# Designing a minibinder for a Psychromonas host attachment protein

The target is the host attachment protein from Psychromonas.

Target sequence: MSKTLVMVTNASAARVFSYQAHEEFSLLKEFSHPESRQKGSDLVSDRPGHYNAKGGGHGAFVSPNNPKEIEVERFAHELASWLDDQRKQNRCAQIMLVADPSFLGILNKSLNNQTAQLVFKSLNKDYSHVVPRSLPEILGLIAPKKDPLS

Starting binder: HLSEDDLEGIAYSLDIMMILLSDYLQDLDEIAKLRKKGGKKAEKQIKELEAEAAQSMDKFQKYEAWVRRKLA

Predicted complex (target, then binder):
Amino acid sequence: MSKTLVMVTNASAARVFSYQAHEEFSLLKEFSHPESRQKGSDLVSDRPGHYNAKGGGHGAFVSPNNPKEIEVERFAHELASWLDDQRKQNRCAQIMLVADPSFLGILNKSLNNQTAQLVFKSLNKDYSHVVPRSLPEILGLIAPKKDPLS
Amino acid sequence: HLSEDDLEGIAYSLDIMMILLSDYLQDLDEIAKLRKKGGKKAEKQIKELEAEAAQSMDKFQKYEAWVRRKLA
């Protein structure tokens, strides 16, 4: 039977579920990266001499070193590496990705070509707070439990 | 006089309905932002989001009708 990995994630946390047809949808792995939620401009980048070359002007200030974006990219790389390990070990036949649009873009860029080929579907939705029992239907993996049209 | 299966089905349906409502409202918020931006690219995106929002509301209403039948 082919095994599907379903990764439901945002920039700071991920849940990976295993799914096979006629089998239980089960939580396999959780990840946490709370550093992605830091207010990076407030905590790290305000040292004298931190400013690199930048556009002039007042009112719009862009830090050249954004620790939040760095941590988000580190998390995406961690997830991508874990997925690649599952592929290398023949532990999945296909992958579904579910994430907000911003993080999904970063995660897709982190995947190598071989892992990306296993991604059969992606959803631009932040379902990080959705209870697991609701995920199979809302993700379209099973028919509606009580189909009102039947 | 609802069975335990009926109560579980109602609770499940309400969970799904809340997700669909959240998706619907998120799409409406994005449409409002795109209307302020304007342009032909934004208009295409608005049409796609309107279709997605309509699908979410259609599904929501089907779950609502099912729940109403169970409570009748």
């Amino acid at each position: 039977m082919s095994k599907t990995l379903v990764m439901v994630t945002n920039a700071s946390a991920a849940r990976v579920f295993s799914y096979q047809a006629h089998e239980e949808f089960s939580l396999l792995k959780e990840f946490s990266h709370p550093e992605s939620r830091q207010k990076g401009s407030d905590l790290v980048s305000d040292r004298p001499g931190h400013y690199n070359a930048k556009g002039g002007g007042h009112g719009a200030f862009v830090s050249p070193n954004n620790p939040k974006e760095i941590e988000v990219e580190r998390f995406a790389h961690e997830l991508a590496s874990w997925l690649d390990d599952q592929r290398k070990q023949n532990r999945c036949a296909q992958i579904m990705l579910v994430a907000d649009p911003s993080f999904l873009g970063i995660l897709n860029k982190s995947l190598n070509n071989q892992t990306a080929q296993l991604v059969f579907k992606s959803l631009n939705k932040d379902y990080s707070h959705v209870v697991p029992r609701s995920l199979p239907e809302i993700l379209g993996l099973i028919a509606p439990k009580k189909d009102p049209l039947s | 006089h609802l069975s335990e299966d009926d109560l579980e089905g109602i609770a499940y349906s309400l969970d799904i309905m809340m997700i669909l409502l959240s998706d619907y409202l998120q799409d409406l918020d994005e449409i409002a932002k795109l209307r302020k931006k304007g342009g032909k690219k934004a208009e295409k995106q608005i049409k796609e989001l309107e279709a997605e929002a309509a699908q979410s509301m259609d599904k929501f209403q089907k779950y609502e009708a099912w729940v109403r039948r169970k409570l009748a």

Nothing here has been measured in a lab: structures and binding outcomes alike are computed predictions.

## 1. p.Ile16Phe

The starting binder is the initial reference, the design to beat. Its Ile16, in helix 1, touches target Ser134 and Glu137. Phenylalanine here is predicted to be beneficial, and the mutant becomes the reference.

The binder shifts, and Phe16 rests against target Ile138. Binder Glu8 gains a salt bridge to target Lys146, and binder Tyr12 reaches target Asp147 and Pro148. Meanwhile, binder Leu20 leaves Ile138, and binder Tyr63 loses its hydrogen bond to Glu137. The gain may reflect both the larger ring and the new seating.

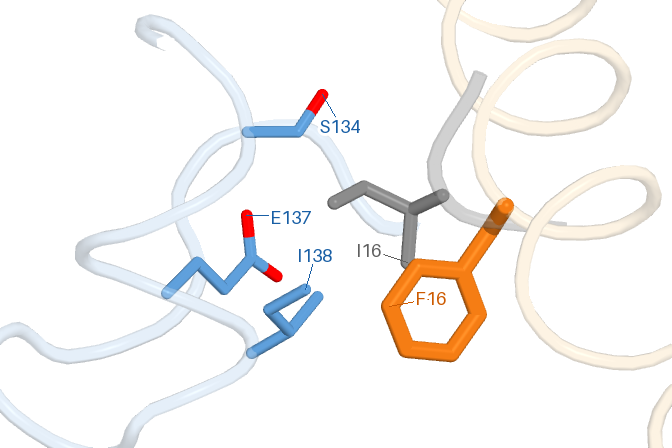
p.Ile16Phe, with the old side chain in gray, the new one in orange, and target Ser134, Glu137 and Ile138 in blue. Dashes in these pictures mark polar contacts in a single prediction; a bond that most other predictions lack is treated as absent in the text.

## 2. p.Tyr12Phe

Binder Tyr12, in helix 1, hydrogen-bonds to target Glu137 and lies against it and the loop residues Lys146, Asp147 and Pro148. Removing its hydroxyl is predicted to be strongly deleterious. The mutant cannot be placed reliably on the target, suggesting that the hydrogen bond helps anchor the binder.

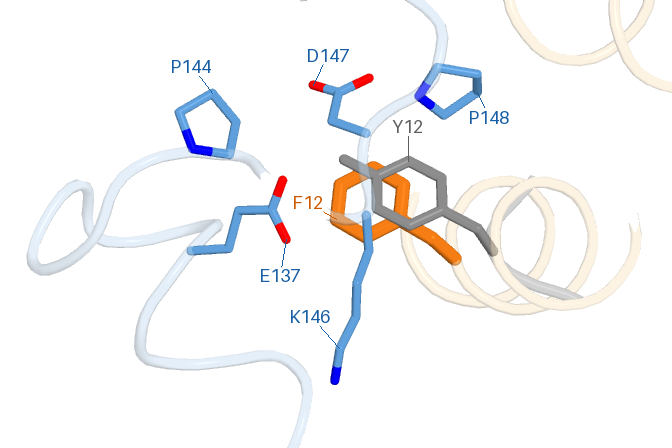
p.Tyr12Phe, with target Glu137, Pro144, Lys146, Asp147 and Pro148.

## 3. p.Leu20Tyr

In the reference, Leu20 of helix 1 has no stable contact with the target. Tyrosine in its place is predicted to be strongly beneficial, and the edit is carried forward.

Tyr20 reaches target Ile138, while binder Phe16, a helical turn away, adds contacts with target Ser134 and Glu137. The ring probably spans a gap that leucine cannot, covering a hydrophobic side chain and settling the helices together.

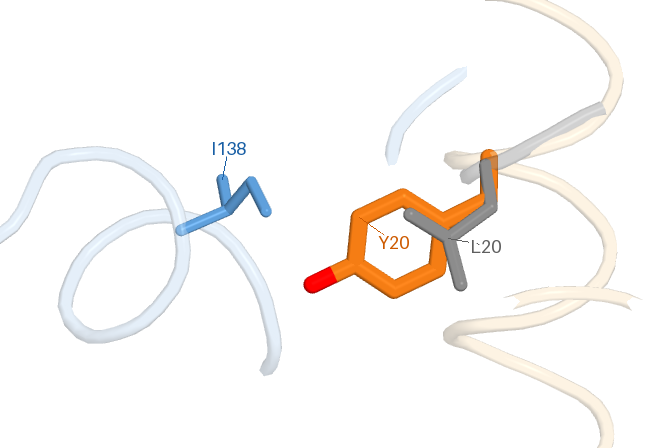
p.Leu20Tyr beside target Ile138.

## 4. p.Tyr20Phe

This edit takes the hydroxyl off binder Tyr20, which leans on target Ile138. It is predicted to be neutral, so the reference keeps tyrosine. Phe20 makes the same contact, implying that the ring does the useful work here.

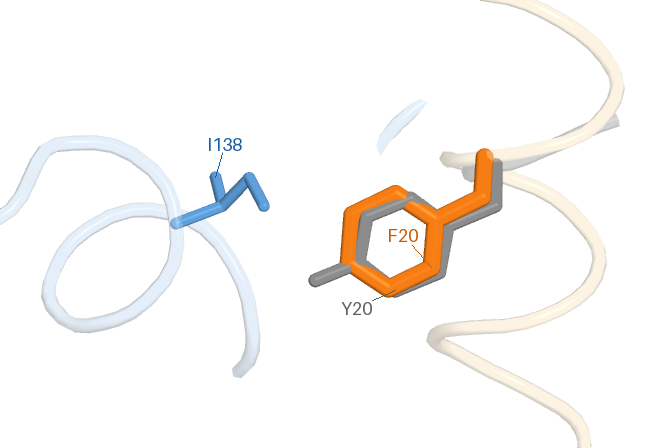
p.Tyr20Phe beside target Ile138.

## 5. p.Gln26Ser

Further along helix 1, binder Gln26 touches the target's loop residue Asp126 and hydrogen-bonds to its backbone. Shortening it to serine is predicted to be strongly deleterious.

Ser26 keeps no lasting contact, and a new salt bridge between binder Asp23 and target Lys125 does not compensate. Serine can form hydrogen bonds, but is probably too short to make this one.

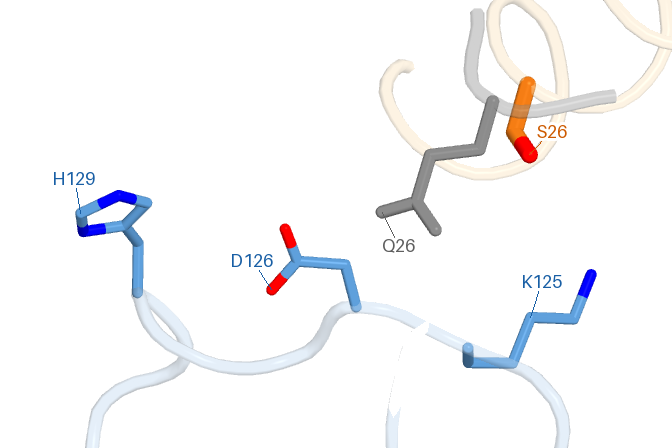
p.Gln26Ser, with target Lys125, Asp126 and His129.

## 6. p.Asp15Gly

Binder Asp15, in helix 1, forms a salt bridge with Arg133 in a target helix. The glycine edit is predicted to be highly deleterious.

The bridge disappears, and binder Tyr63 loses touch with target Pro148. The missing charge pair is the likely cost, though glycine's flexibility may also loosen the helix.

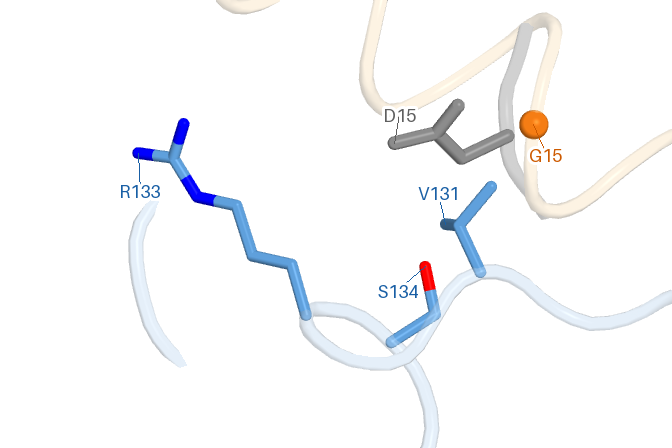
p.Asp15Gly, with target Val131, Arg133 and Ser134.

## 7. p.Phe16Ser

Binder Phe16 now sits against target Ser134, Glu137 and Ile138. Swapping it for serine is predicted to be severely deleterious.

Ser16 holds none of these contacts. Binder Ile19 also parts from target Tyr127, and binder Tyr20 from target Ile138. A bulky hydrophobic residue here seems to support its neighbors' packing as well as its own.

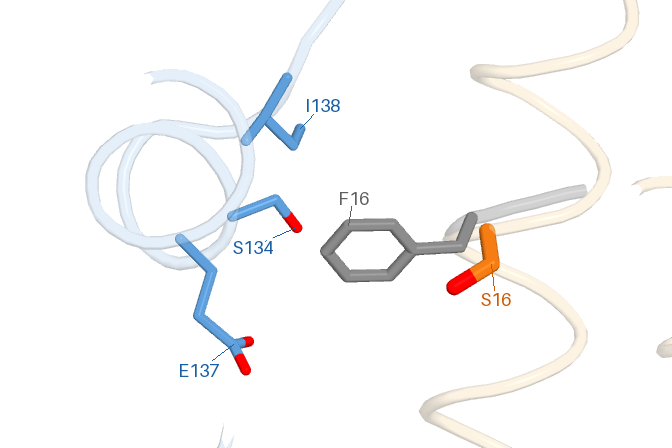
p.Phe16Ser, with target Ser134, Glu137 and Ile138.

## 8. p.Tyr20Gln

Glutamine replaces binder Tyr20, whose ring meets target Ile138. The change is predicted to be deleterious.

Gln20 finds no consistent partner, and binder Ile19 loses target Tyr127. A flexible polar amide is probably a poor substitute for the broad nonpolar face that tyrosine and phenylalanine share.

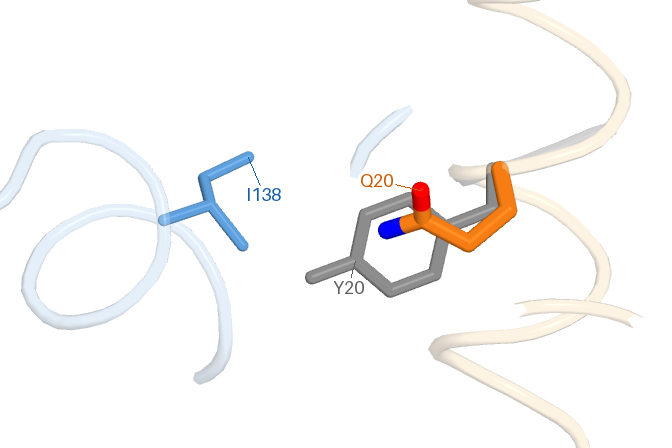
p.Tyr20Gln beside target Ile138.

## 9. p.Gln26Arg

Here arginine replaces binder Gln26, the hydrogen-bond partner of target Asp126's backbone. The effect is predicted to be strongly deleterious.

No trustworthy bound arrangement emerges, so contacts cannot explain the result. Arginine may be too bulky, or its charge may sit badly near target Lys125.

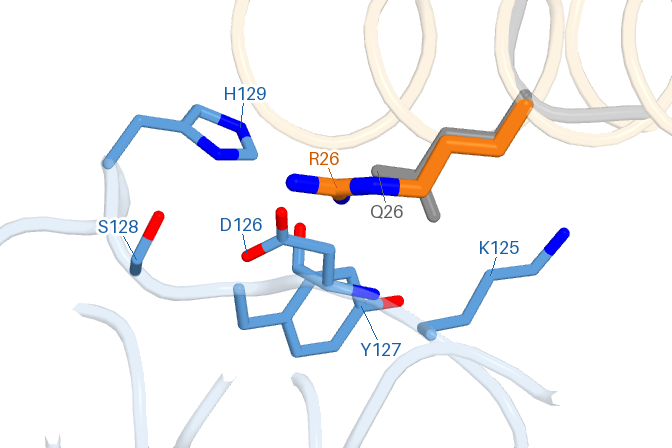
p.Gln26Arg laid onto the reference's pose, with target Lys125, Asp126, Tyr127, Ser128 and His129.

## 10. p.Tyr12Asn

Binder Tyr12 links target Glu137 with the loop from Lys146 to Pro148. Asparagine at this position is predicted to be highly deleterious.

Asn12 makes no stable contact, and target Leu149 gains a contact with binder Lys62 while losing one with binder Trp66. The amide is polar, but apparently lacks the reach and packing surface of tyrosine.

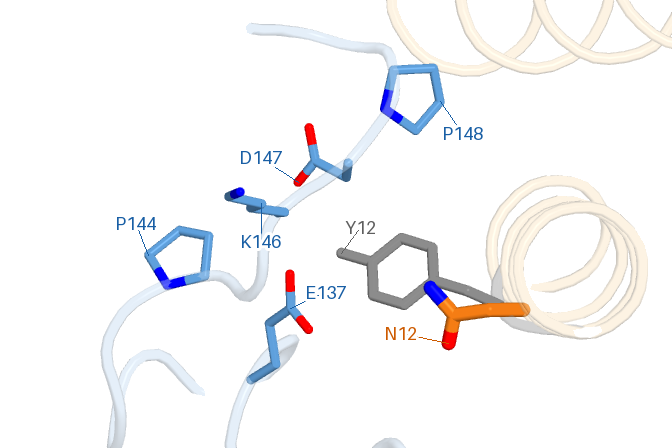
p.Tyr12Asn, with target Glu137, Pro144, Lys146, Asp147 and Pro148.

## 11. p.Gln26Lys

This edit trades the amide of binder Gln26, which contacts target Asp126, for a charged amine. It is predicted to be strongly deleterious.

As with arginine, the binder's placement is uncertain. A nearby aspartate does not guarantee that a positive charge will help: glutamine bonds to the backbone, where length and geometry probably matter more.

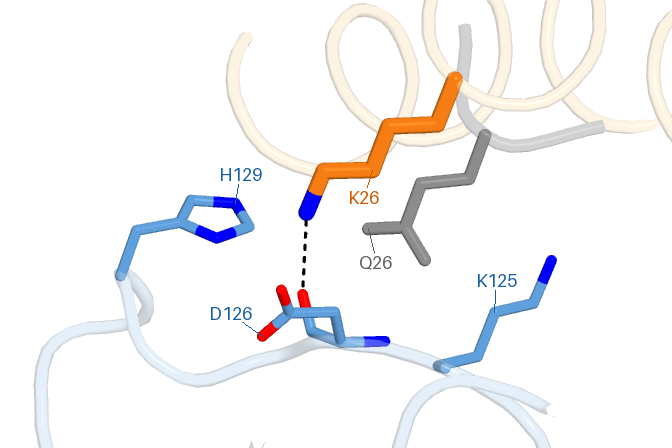
p.Gln26Lys, with target Lys125, Asp126 and His129.

## 12. p.Asp15Met

Binder Asp15 pairs with target Arg133. Substituting methionine is predicted to be severely deleterious.

Met15 only grazes target Ser134 and Glu137. Binder Phe16 loses target Ser134, and binder Tyr20 loses target Ile138. Since methionine suits helices well, the lost salt bridge is a likelier shared cause than helix flexibility for this result and glycine's.

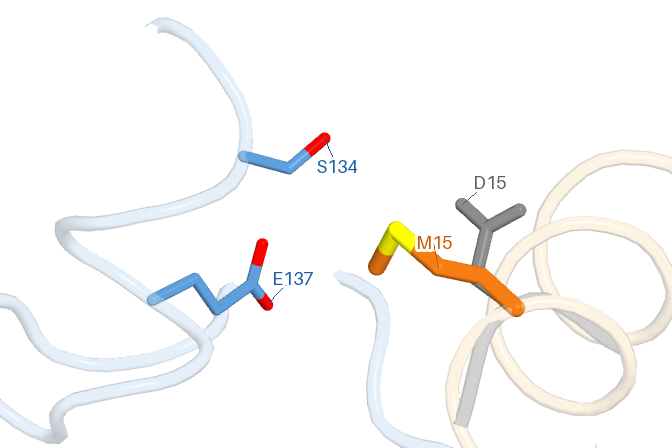
p.Asp15Met, with the old binder laid onto the new pose beside target Ser134 and Glu137.

## 13. p.Ile19Leu

Binder Ile19, midway along helix 1, nestles among target Tyr127, Val130 and Ile138. Changing it to its isomer leucine is predicted to be strongly deleterious.

Leu19 keeps Tyr127 and Ile138 but misses Val130, while binder Phe16 and Tyr20 slip off target Ser134 and Ile138, respectively. With size unchanged, this hydrophobic patch appears sensitive to where the side chain branches.

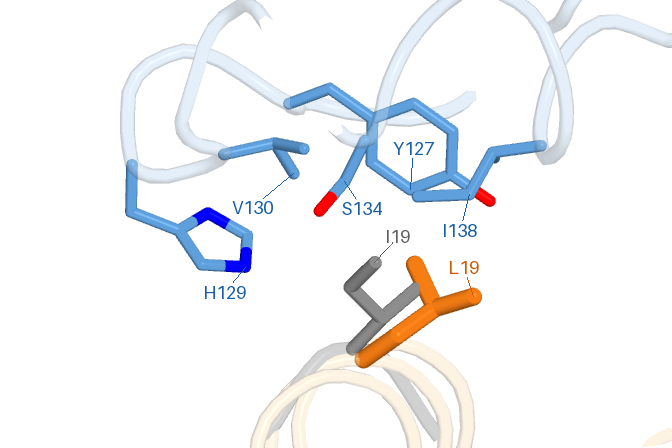
p.Ile19Leu, with target Tyr127, His129, Val130, Ser134 and Ile138.

## 14. p.Lys62Tyr

Over in helix 2, binder Lys62 just brushes target Leu149. Tyrosine here is predicted to be highly deleterious. The complex cannot be modelled with confidence, and losing so faint a contact hardly explains that. The rigid ring might crowd the target's loop.

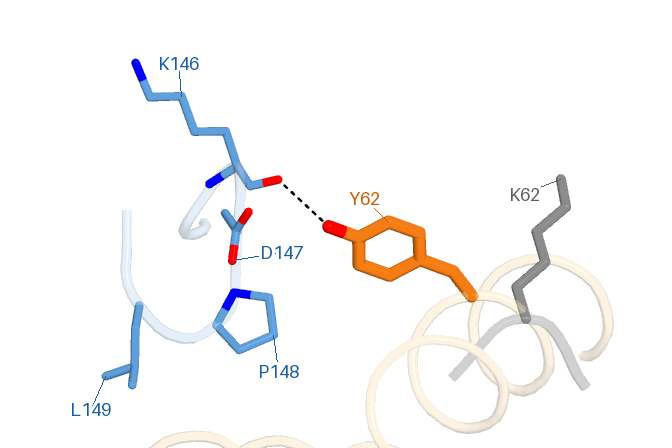
p.Lys62Tyr, with target Lys146, Asp147, Pro148 and Leu149.

## 15. p.Asp15Leu

Leucine takes the place of binder Asp15, the salt-bridge partner of target Arg133. This is predicted to be strongly deleterious.

Leu15 touches target Ser134, and binder Glu8 and Tyr12 gain packing against target Lys146 and Pro144, respectively. However, binder Phe16 loses Ser134, and binder Tyr20 loses target Ile138. Leucine branches like aspartate, which again points to the charge as what matters.

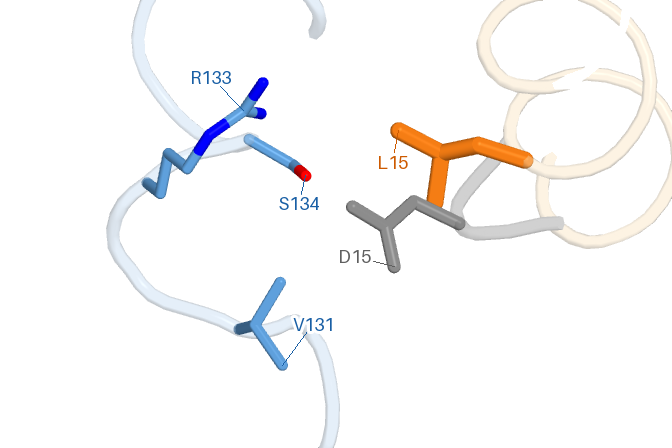
p.Asp15Leu, with target Val131, Arg133 and Ser134.

## 16. p.Tyr12Glu

Binder Tyr12 hydrogen-bonds to target Glu137 and lines the loop around target Asp147. Introducing glutamate is predicted to be severely deleterious.

Glu12 has no persistent contact, binder Phe16 leaves target Ser134, and binder Tyr63 loses its hydrogen bond to Asp147. Beyond removing the ring and hydroxyl, the edit may cause repulsion from the target's acidic residues.

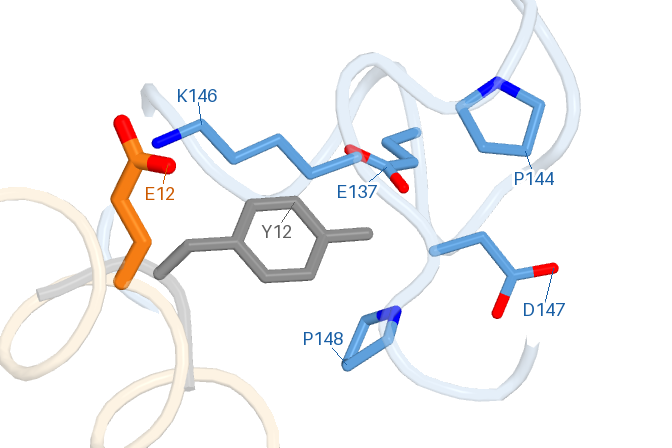
p.Tyr12Glu, with target Glu137, Pro144, Lys146, Asp147 and Pro148.

## 17. p.Asp23Asn

Binder Asp23, in helix 1, rests against target Lys125 and Tyr127 and hydrogen-bonds to the latter. Switching to uncharged asparagine is predicted to be beneficial, and this mutant becomes the reference.

Asn23 keeps the same contacts, while binder Lys62 settles against target Leu149. The local contacts do not explain the gain, though an amide may be easier to partly bury than a charged group.

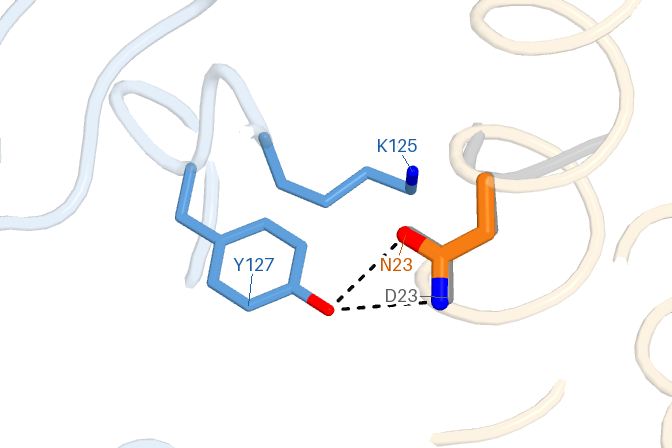
p.Asp23Asn, with target Lys125 and Tyr127.

## What the predictions favor

The best design combines p.Ile16Phe, p.Leu20Tyr and p.Asp23Asn. Together they are predicted to be strongly beneficial relative to the start, and the interface is modelled with confidence.

Final binder: HLSEDDLEGIAYSLDFMMIYLSNYLQDLDEIAKLRKKGGKKAEKQIKELEAEAAQSMDKFQKYEAWVRRKLA

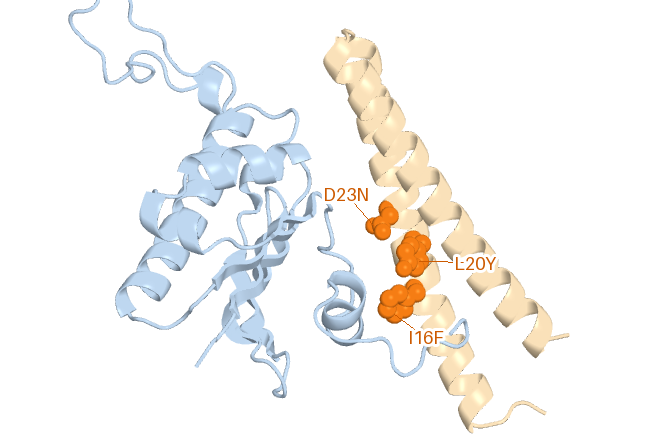
The final complex, with the target in pale blue, the binder in pale orange, and side chains that differ from the start as orange spheres.

The predictions favor a hydrophobic center on binder helix 1, gathered around target Ile138: phenylalanine at 16, isoleucine at 19, and tyrosine or phenylalanine at 20.

Around it, they favor closely matched polar groups. Binder position 12 wants tyrosine, with its hydroxyl, for target Glu137, and 15 wants aspartate for target Arg133. Position 23 prefers asparagine to aspartate beside target Tyr127, and 26 wants glutamine for the backbone of target Asp126.

Binder Asp27 and Glu52 also form salt bridges with target Lys125, binder Glu30 touches target Pro101, and binder Tyr63 and Trp66 cover target Pro148 and Leu149. No mutant tests these positions, so their preferences remain open.

The predictions argue against shortening side chains at binder positions 12, 16 or 26, removing the charge at 15, or moving the branch at 19. They also disfavor phenylalanine or glutamate at 12, glutamine at 20, a positive charge at 26, and tyrosine in place of Lys62.